# Nanobody variants against a bacterial regulator of ribonuclease activity B domain

A tryptophan, the largest of the amino acids, sits in a loop just beyond a helix of the target, a bacterial regulator of ribonuclease activity B domain-containing protein. The site considered here takes in this loop, the helix and several strands bearing both nonpolar and acidic side chains.

Target sequence: MDNIPNKNITIEQLDEMFSNIAEQGQWDLSQPLLWGYFFTDNDLNKLELAMPKIQAMGYSVVGIFQAEKEDVNEPDLFFLHVEKPEIHDSKSLDKRNDEFYIFAYQNGLDSYDGMDVGPVAQ

The binder is a nanobody (VHH) of 119 residues, starting as: EVKLVESGGGLVQPGGSLRLSCAASGFRFSRYRMGWYRQTPGKQRDLVADIGSSGGTNYGDSVKGRFTISRDNTKNTVYLQMNSLKPEDTAVYYCARFDFDRFSFKLYWGQGTQVTVSS

Predicted structure:
Amino acid sequence: MDNIPNKNITIEQLDEMFSNIAEQGQWDLSQPLLWGYFFTDNDLNKLELAMPKIQAMGYSVVGIFQAEKEDVNEPDLFFLHVEKPEIHDSKSLDKRNDEFYIFAYQNGLDSYDGMDVGPVAQ
Amino acid sequence: EVKLVESGGGLVQPGGSLRLSCAASGFRFSRYRMGWYRQTPGKQRDLVADIGSSGGTNYGDSVKGRFTISRDNTKNTVYLQMNSLKPEDTAVYYCARFDFDRFSFKLYWGQGTQVTVSS
């Protein structure tokens, strides 16, 4: 099995996630949904340099946002949030996650922080 | 530690309005989808509304057009504006965080705030 850098998300975990989403009935997985993907780093400049690369891959950039501090002495933490309307199951999302683990590694980012999902239209 | 604290509930007459707030701490608020659920005695919690990190919204059928979910990422707060309240809206309202980063669709819950709609 190929070594995907820093991968910790397994296909079994994705199977559980999709099963839970379907059980709770909040969204229709057979329709395009708006999938969000998140990258983190303490260095804003690294995220800014990665942004046009992921745009060129066909993702819309929501932005780069600083995580809120409860204590002013906490180190800065930023995330790059991108999104794309897609249809996924566990297998296709596992492949997408592999692509983003590799992307984070190749761009020197601290992590690919996973995804979220919601409806495309209101 | 993830912490969600709801406020703004109370007693209101039918046709009235309330605004619920949920103060969040202990996590990167702007990263997560947030939502409101409600529960009446003897029933499971039902989805009222949810809002994604990018602002996209989804509503339960019984509240569409009457309720509005919003978020303020600078204050780590999610809101539920409830208009044209009906007795059937009487419930405990819970703020929720959706957790996809461990690939379990789990909801983290607050303590809830009571909303009572009666004449």

All structures and binding outcomes described here are computed by a model rather than measured. Residues are numbered sequentially along each chain, not by an antibody convention. Mutations always belong to the binder, whose three variable loops are CDR1, CDR2 and CDR3.

Variant 1. S30K adds a positive charge to CDR1, and F98G removes a ring from CDR3. The starting design has no reliable placement on the target, so the old contacts are unknown. The pair is predicted to be deleterious and is dropped. The variant cannot be placed either, leaving no contacts to explain the result.

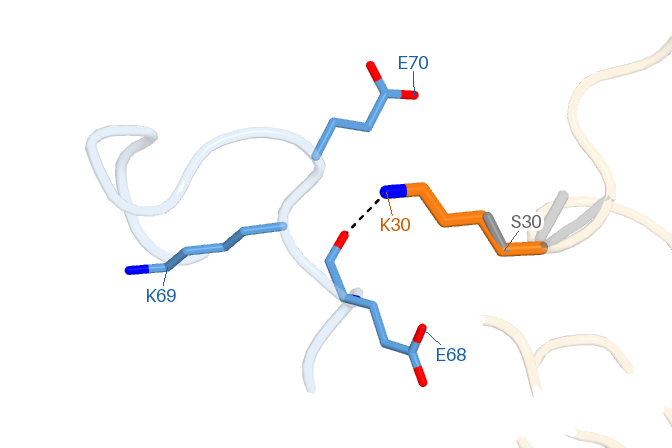
S30K in superposed binders, with the old side chain gray, the new one orange and target residues E68, K69 and E70 blue. Here and below, any dashes link polar atoms that lie close in one sampled model; some don't hold up in repeat predictions, and the text doesn't count them.

Variant 2. Again from the start, R31H puts a mostly uncharged histidine in CDR1, and S104Y adds a ring to CDR3. Computed binding goes down. The pose remains uncertain, and neither mutation is kept.

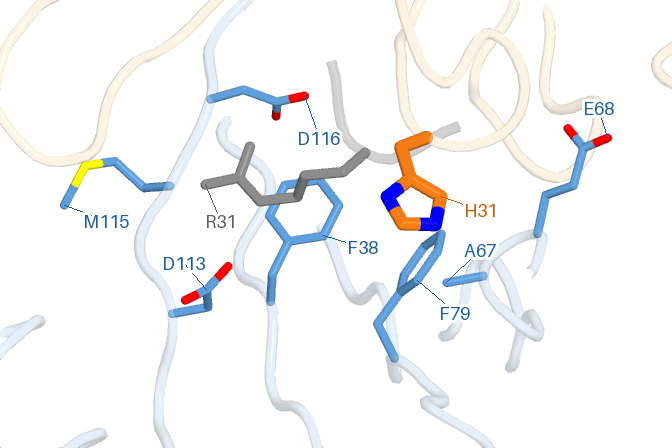
R31H, with target residues including F38, E68 and F79.

Variant 3. D50W exchanges an acid in CDR2 for a bulky indole, while F100N makes a CDR3 position smaller and polar. Together they are expected to hurt. No dependable structure shows why, and the start is retained.

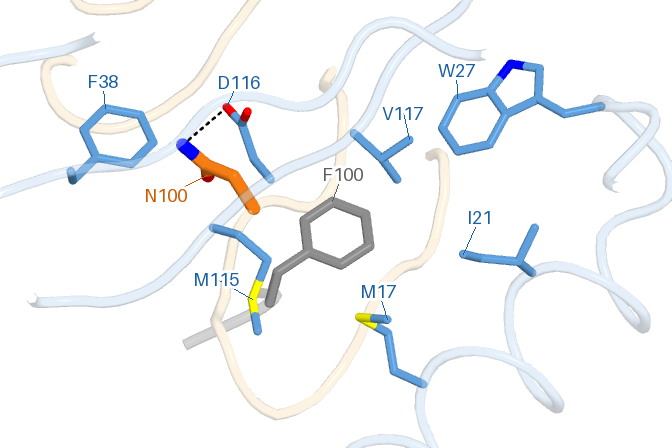
F100N, with target residues including M17, I21 and W27.

Variant 4. S53W enlarges a CDR2 side chain, and F105V shrinks one in CDR3. This variant is expected to be a weaker binder than the start and is set aside. Its position on the target is also unresolved.

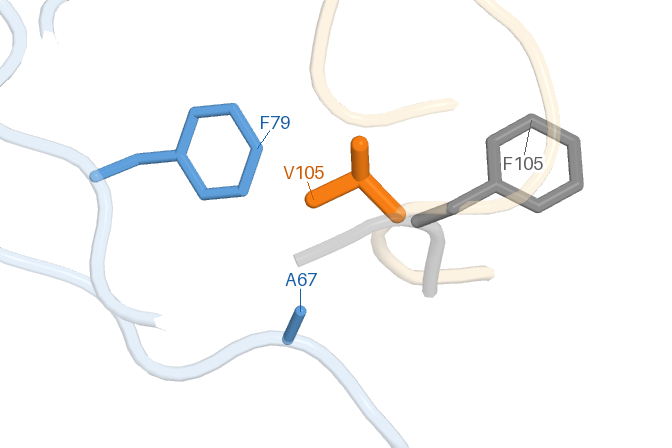
F105V in superposed binders, with target residues A67 and F79.

Variant 5. F100Y alone adds a hydroxyl to a CDR3 ring. The mutation is predicted to be damaging and is not kept. The position may prefer a wholly nonpolar ring, though there is no trustworthy pose to support the inference.

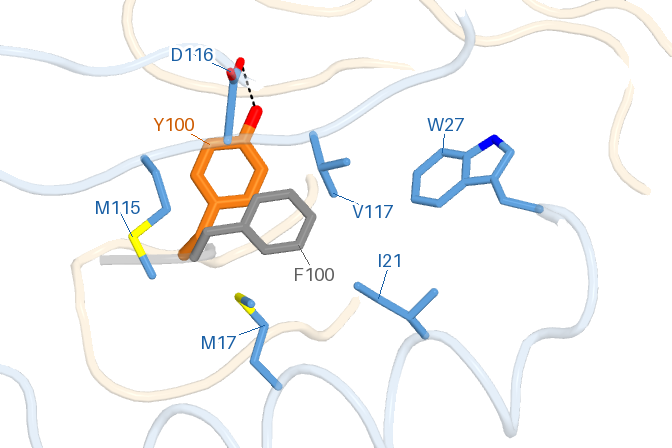
F100Y, with target residues including M17, W27 and V117.

Variant 6. R33N replaces a long, positive CDR1 side chain, whose contacts are unknown, with a short amide. Computed binding goes up sharply, making this the best design so far. The binder now has a well-defined pose, in which its N33 hydrogen-bonds to the backbone of target strand residue V117. Asparagine probably fits close against the strand, where arginine would lack room.

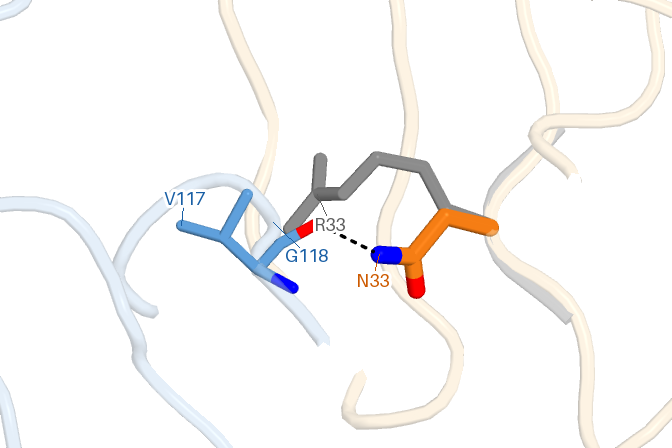
R33N in superposed binders, with target residues V117 and G118.

Variant 7. F105Y adds a hydroxyl to the CDR3 ring that rests on target helix residues N20, I21, Q24 and G25. The mutation is predicted to be highly deleterious, so F105 stays. The variant has no reliable pose. A plausible reason is that the ring lies too snugly against the helix to accommodate a polar group.

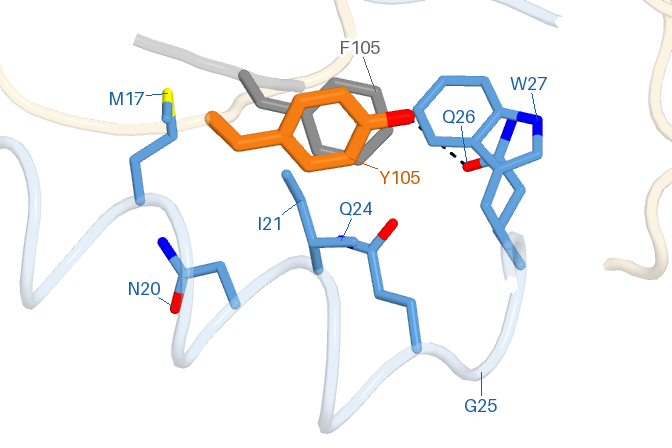
F105Y, with target residues including N20, I21, Q24 and G25.

Variant 8. S53Y enlarges a CDR2 serine that has no consistent target contact, and F103G removes a CDR3 ring lying against target I9 and Q13. The pair is expected to help greatly and joins R33N in the best design so far. Binder Y53 packs against target H81 and hydrogen-bonds to H81 and D116, while binder G103 only grazes target I9, Q13, L14 and M17. Tyrosine may span a gap that serine cannot, and glycine may relax the loop, but their contributions are not separated.

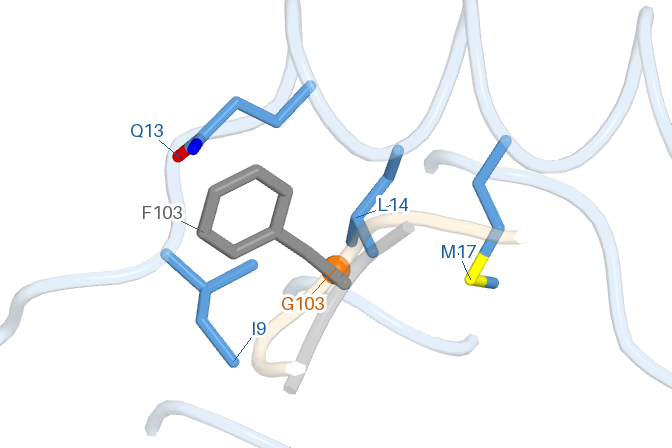
F103G, with target residues I9, Q13, L14 and M17.

Variant 9. R28V and Y53L introduce aliphatic side chains. In CDR1, R28 hydrogen-bonds to the backbone of target Q66 and lies against E68 in a salt bridge, while binder Y53 engages target H81 and D116. Computed binding goes down steeply, and both mutations are discarded. V28 keeps only the packing against target E68, and L53 scarcely reaches target H81. Neither side chain can form hydrogen bonds, which may be costly at one position or both.

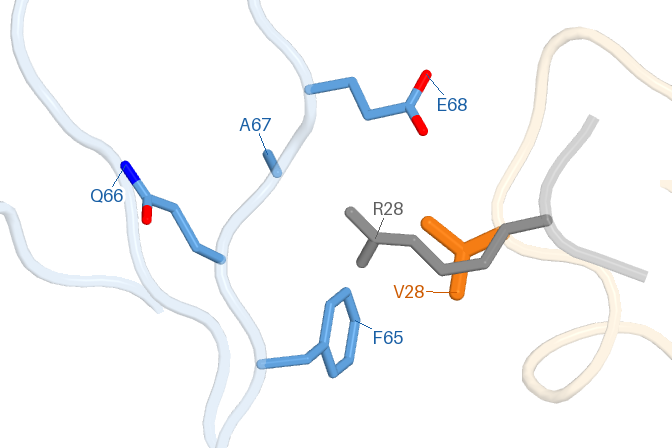
R28V, with target residues F65, Q66, A67 and E68.

Variant 10. Y53R replaces the ring at target H81 and D116, and R102K alters a CDR3 residue lying against target I9 and D113. The result is expected to be a much weaker binder and is not pursued. Yet R53 retains its contacts with target H81 and forms salt bridges to E83 and D116, as K102 does to target D113. Elsewhere, despite some new packing, binder R28 loses its salt bridge, and framework Y37 and R45 lose hydrogen bonds to target G25 and Q26. The new charge pairs may come at the price of a shifted interface.

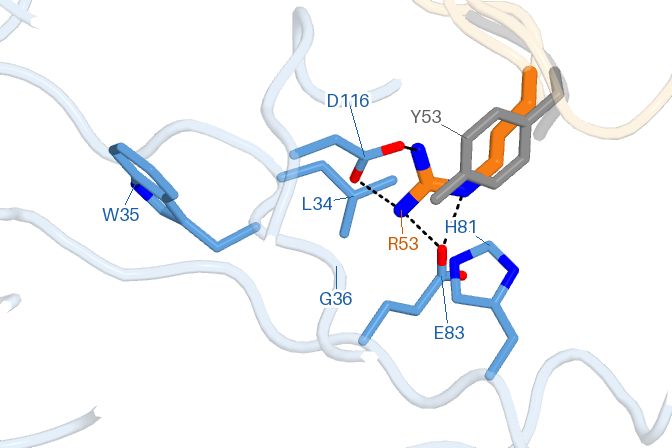
Y53R, with target residues including H81, E83 and D116.

Variant 11. D50S shortens a CDR2 acid that hydrogen-bonds to target W27 and packs against P119. L107I reshapes a CDR3 side chain touching target Q24. The pair is predicted to be advantageous, and both mutations enter the best design so far. S50 only brushes target W27 and P119, while I107 still meets target Q24. Removing a charge from beside nonpolar rings may outweigh the lost hydrogen bond, although a better fit of isoleucine could also be responsible.

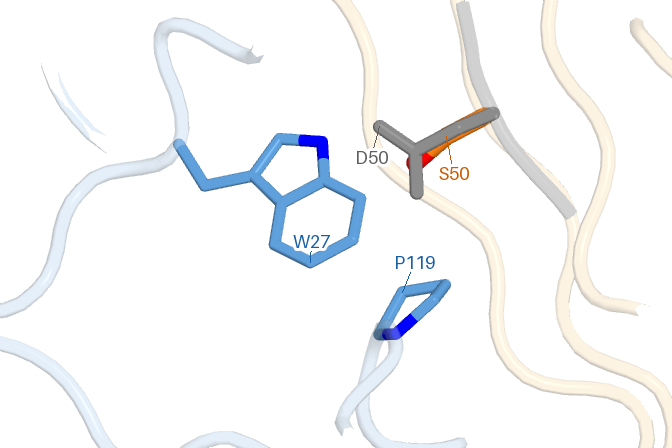
D50S, with target residues W27 and P119.

Variant 12. G56Y adds a ring where CDR2 skims target P119, V120 and A121. F105Q puts an amide in place of the ring on target N20, I21 and G25. The combination is predicted to be severely damaging and is dropped. The binder can no longer be placed with confidence, perhaps through crowding at position 56, loss of nonpolar packing at 105, or both.

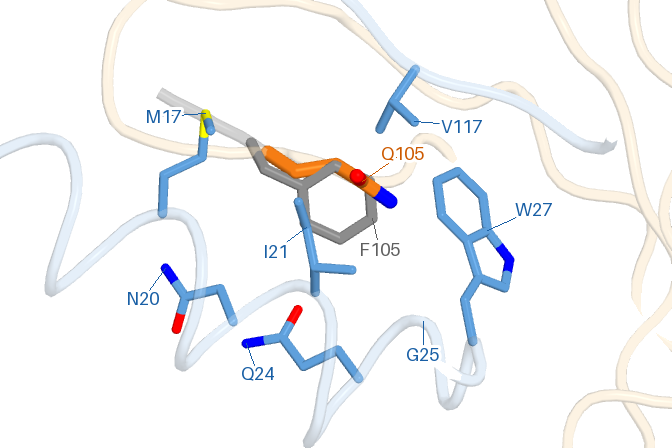
F105Q in superposed binders, with target residues including N20, I21 and G25.

Variant 13. F98H and F100V change two CDR3 rings that touch target W27, the second also contacting target M17, I21, D116 and V117. Computed binding falls substantially, so both phenylalanines stay. H98 has no lasting target contact, and V100 meets only target M115 and D116. Binder F105 gains contact with target M17 and W27, but binder R28 and Y53 lose hydrogen bonds. The smaller side chains probably leave the hydrophobic patch poorly filled.

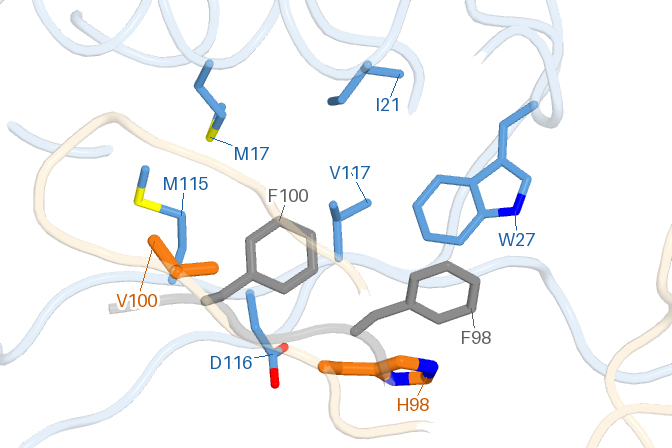
F100V and F98H, with target residues including M17, I21 and W27.

Variant 14. G52L enlarges a CDR2 glycine in faint contact with target P119, and F105N replaces the ring on target N20, I21 and G25. These mutations are expected to hurt badly and are left behind. No dependable pose emerges. Asparagine likely covers the helix poorly, though leucine may also obstruct the approach of CDR2.

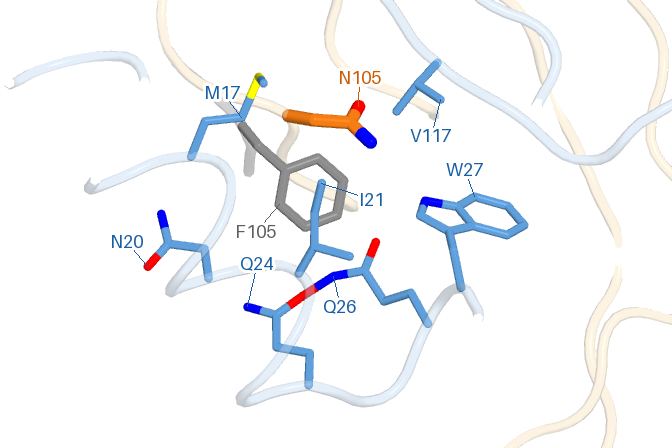
F105N, with target residues including N20, I21 and Q24.

Variant 15. Y53H substitutes a smaller ring for the tyrosine that packs and hydrogen-bonds with target H81 and D116. The mutation is predicted to be neutral, and Y53 is retained. H53 lies against target V62 and H81 and hydrogen-bonds to target E83, while binder S54 loses its own bond to that residue. This suggests that either polar aromatic ring can serve here, even with different partners.

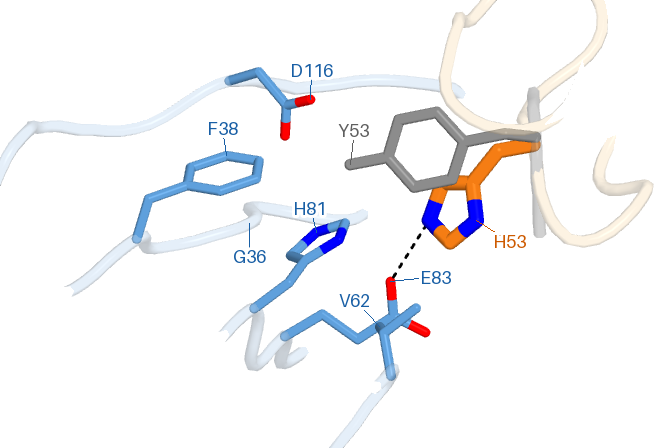
Y53H, with target residues including V62, H81, E83 and D116.

Variant 16. R31I replaces a CDR1 arginine resting on target F65. G103V adds a branched side chain where CDR3 lightly touches target I9, Q13, L14, M17 and M115. The pair is predicted to be strongly deleterious and is not kept. I31 contacts target F79 instead, and V103 finds no steady partner. Binder R28 loses its packing and salt bridge with target E68, and binder Y37 its packing on target G25. Either mutation might distort its loop, since both new residues restrict the backbone.

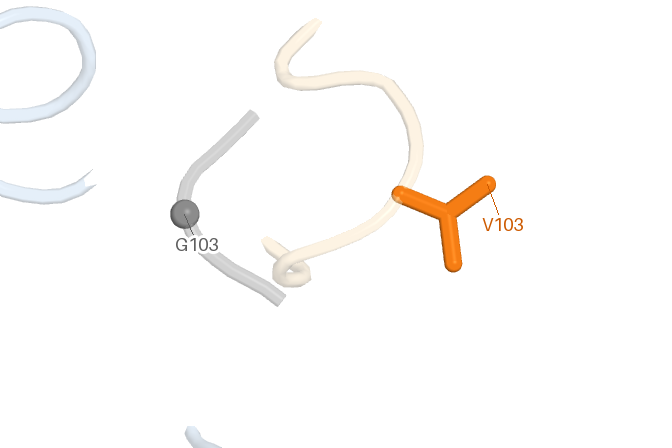
G103V in superposed binders, with no target residue near enough to be drawn.

Variant 17. R28Q removes the charge from the arginine that bonds to the backbone of target Q66 and pairs with E68. Computed binding is essentially unchanged, and the best design so far keeps R28. Q28 packs against target E68 and hydrogen-bonds to it through its own backbone. Meanwhile binder Y53 moves from target D116 to V62 and E83, and binder S54 loses its hydrogen bond. The salt bridge thus appears dispensable, at least when other polar contact remains.

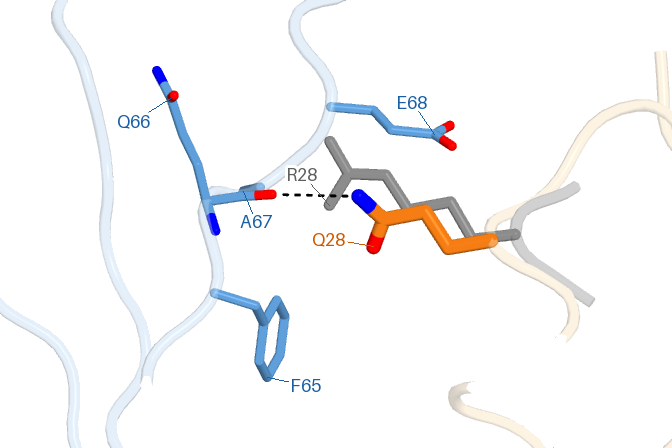
R28Q, with target residues F65, Q66, A67 and E68.

Variant 18. F98Y and F100W enlarge both rings beside target W27, where binder F100 also reaches target M17, I21, D116 and V117. The variant is expected to be a far weaker binder and is discarded. Y98 still touches target W27, but W100 packs only against target M115, and binder R28 and Y37 lose contacts. Tryptophan may be too large for the space phenylalanine fills, although the hydroxyl at 98 could contribute.

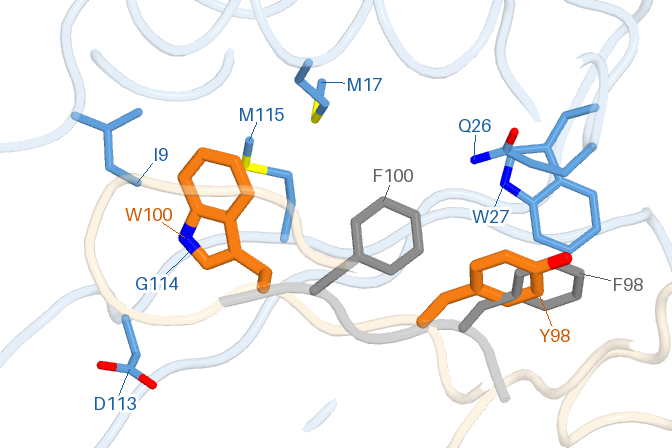
F100W and F98Y, with target residues including M17, W27 and M115.

The best design overall is variant 11, carrying R33N, D50S, S53Y, F103G and L107I. It has a confidently modelled interface and is expected to be a far stronger binder than the start.

Final sequence: EVKLVESGGGLVQPGGSLRLSCAASGFRFSRYNMGWYRQTPGKQRDLVASIGYSGGTNYGDSVKGRFTISRDNTKNTVYLQMNSLKPEDTAVYYCARFDFDRGSFKIYWGQGTQVTVSS

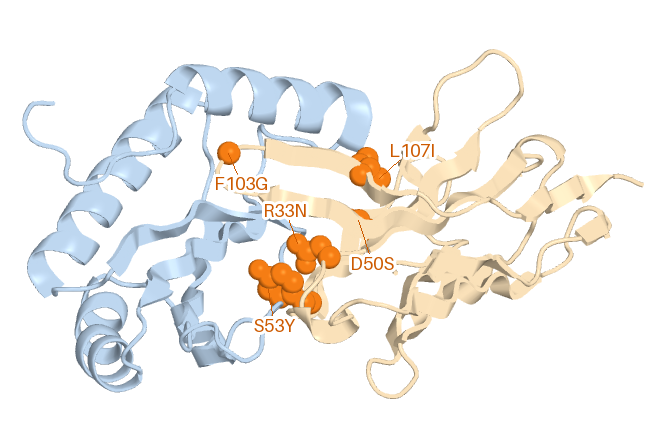
The final complex, with the target pale blue, the binder pale orange and side chains that differ from the start as orange spheres.

Against this target, the predictions favor a core of CDR3 phenylalanines: F98 on target W27, F100 among target M17, I21, W27 and V117, and F105 along the target helix. Beside this core, they favor a short amide at binder position 33, bonding to the backbone of target V117, and a polar aromatic ring at 53, tyrosine or histidine, against target H81 and its acidic neighbors. Glycine at 103, serine at 50 and isoleucine at 107 belong to favored pairs, but none is tested alone. Binder position 28 accepts arginine or glutamine beside target E68, and framework Y37, R45 and L47 complete the interface at target G25 and Q26.

The predictions disfavor arginine at binder position 33 and even an added hydroxyl at 100 or 105. On the less direct evidence of paired mutations, they also argue against other replacements of the three core phenylalanines, leucine or arginine at 53, and added bulk at the glycines in positions 52, 56 and 103. Extra salt bridges alone do not ensure better computed binding.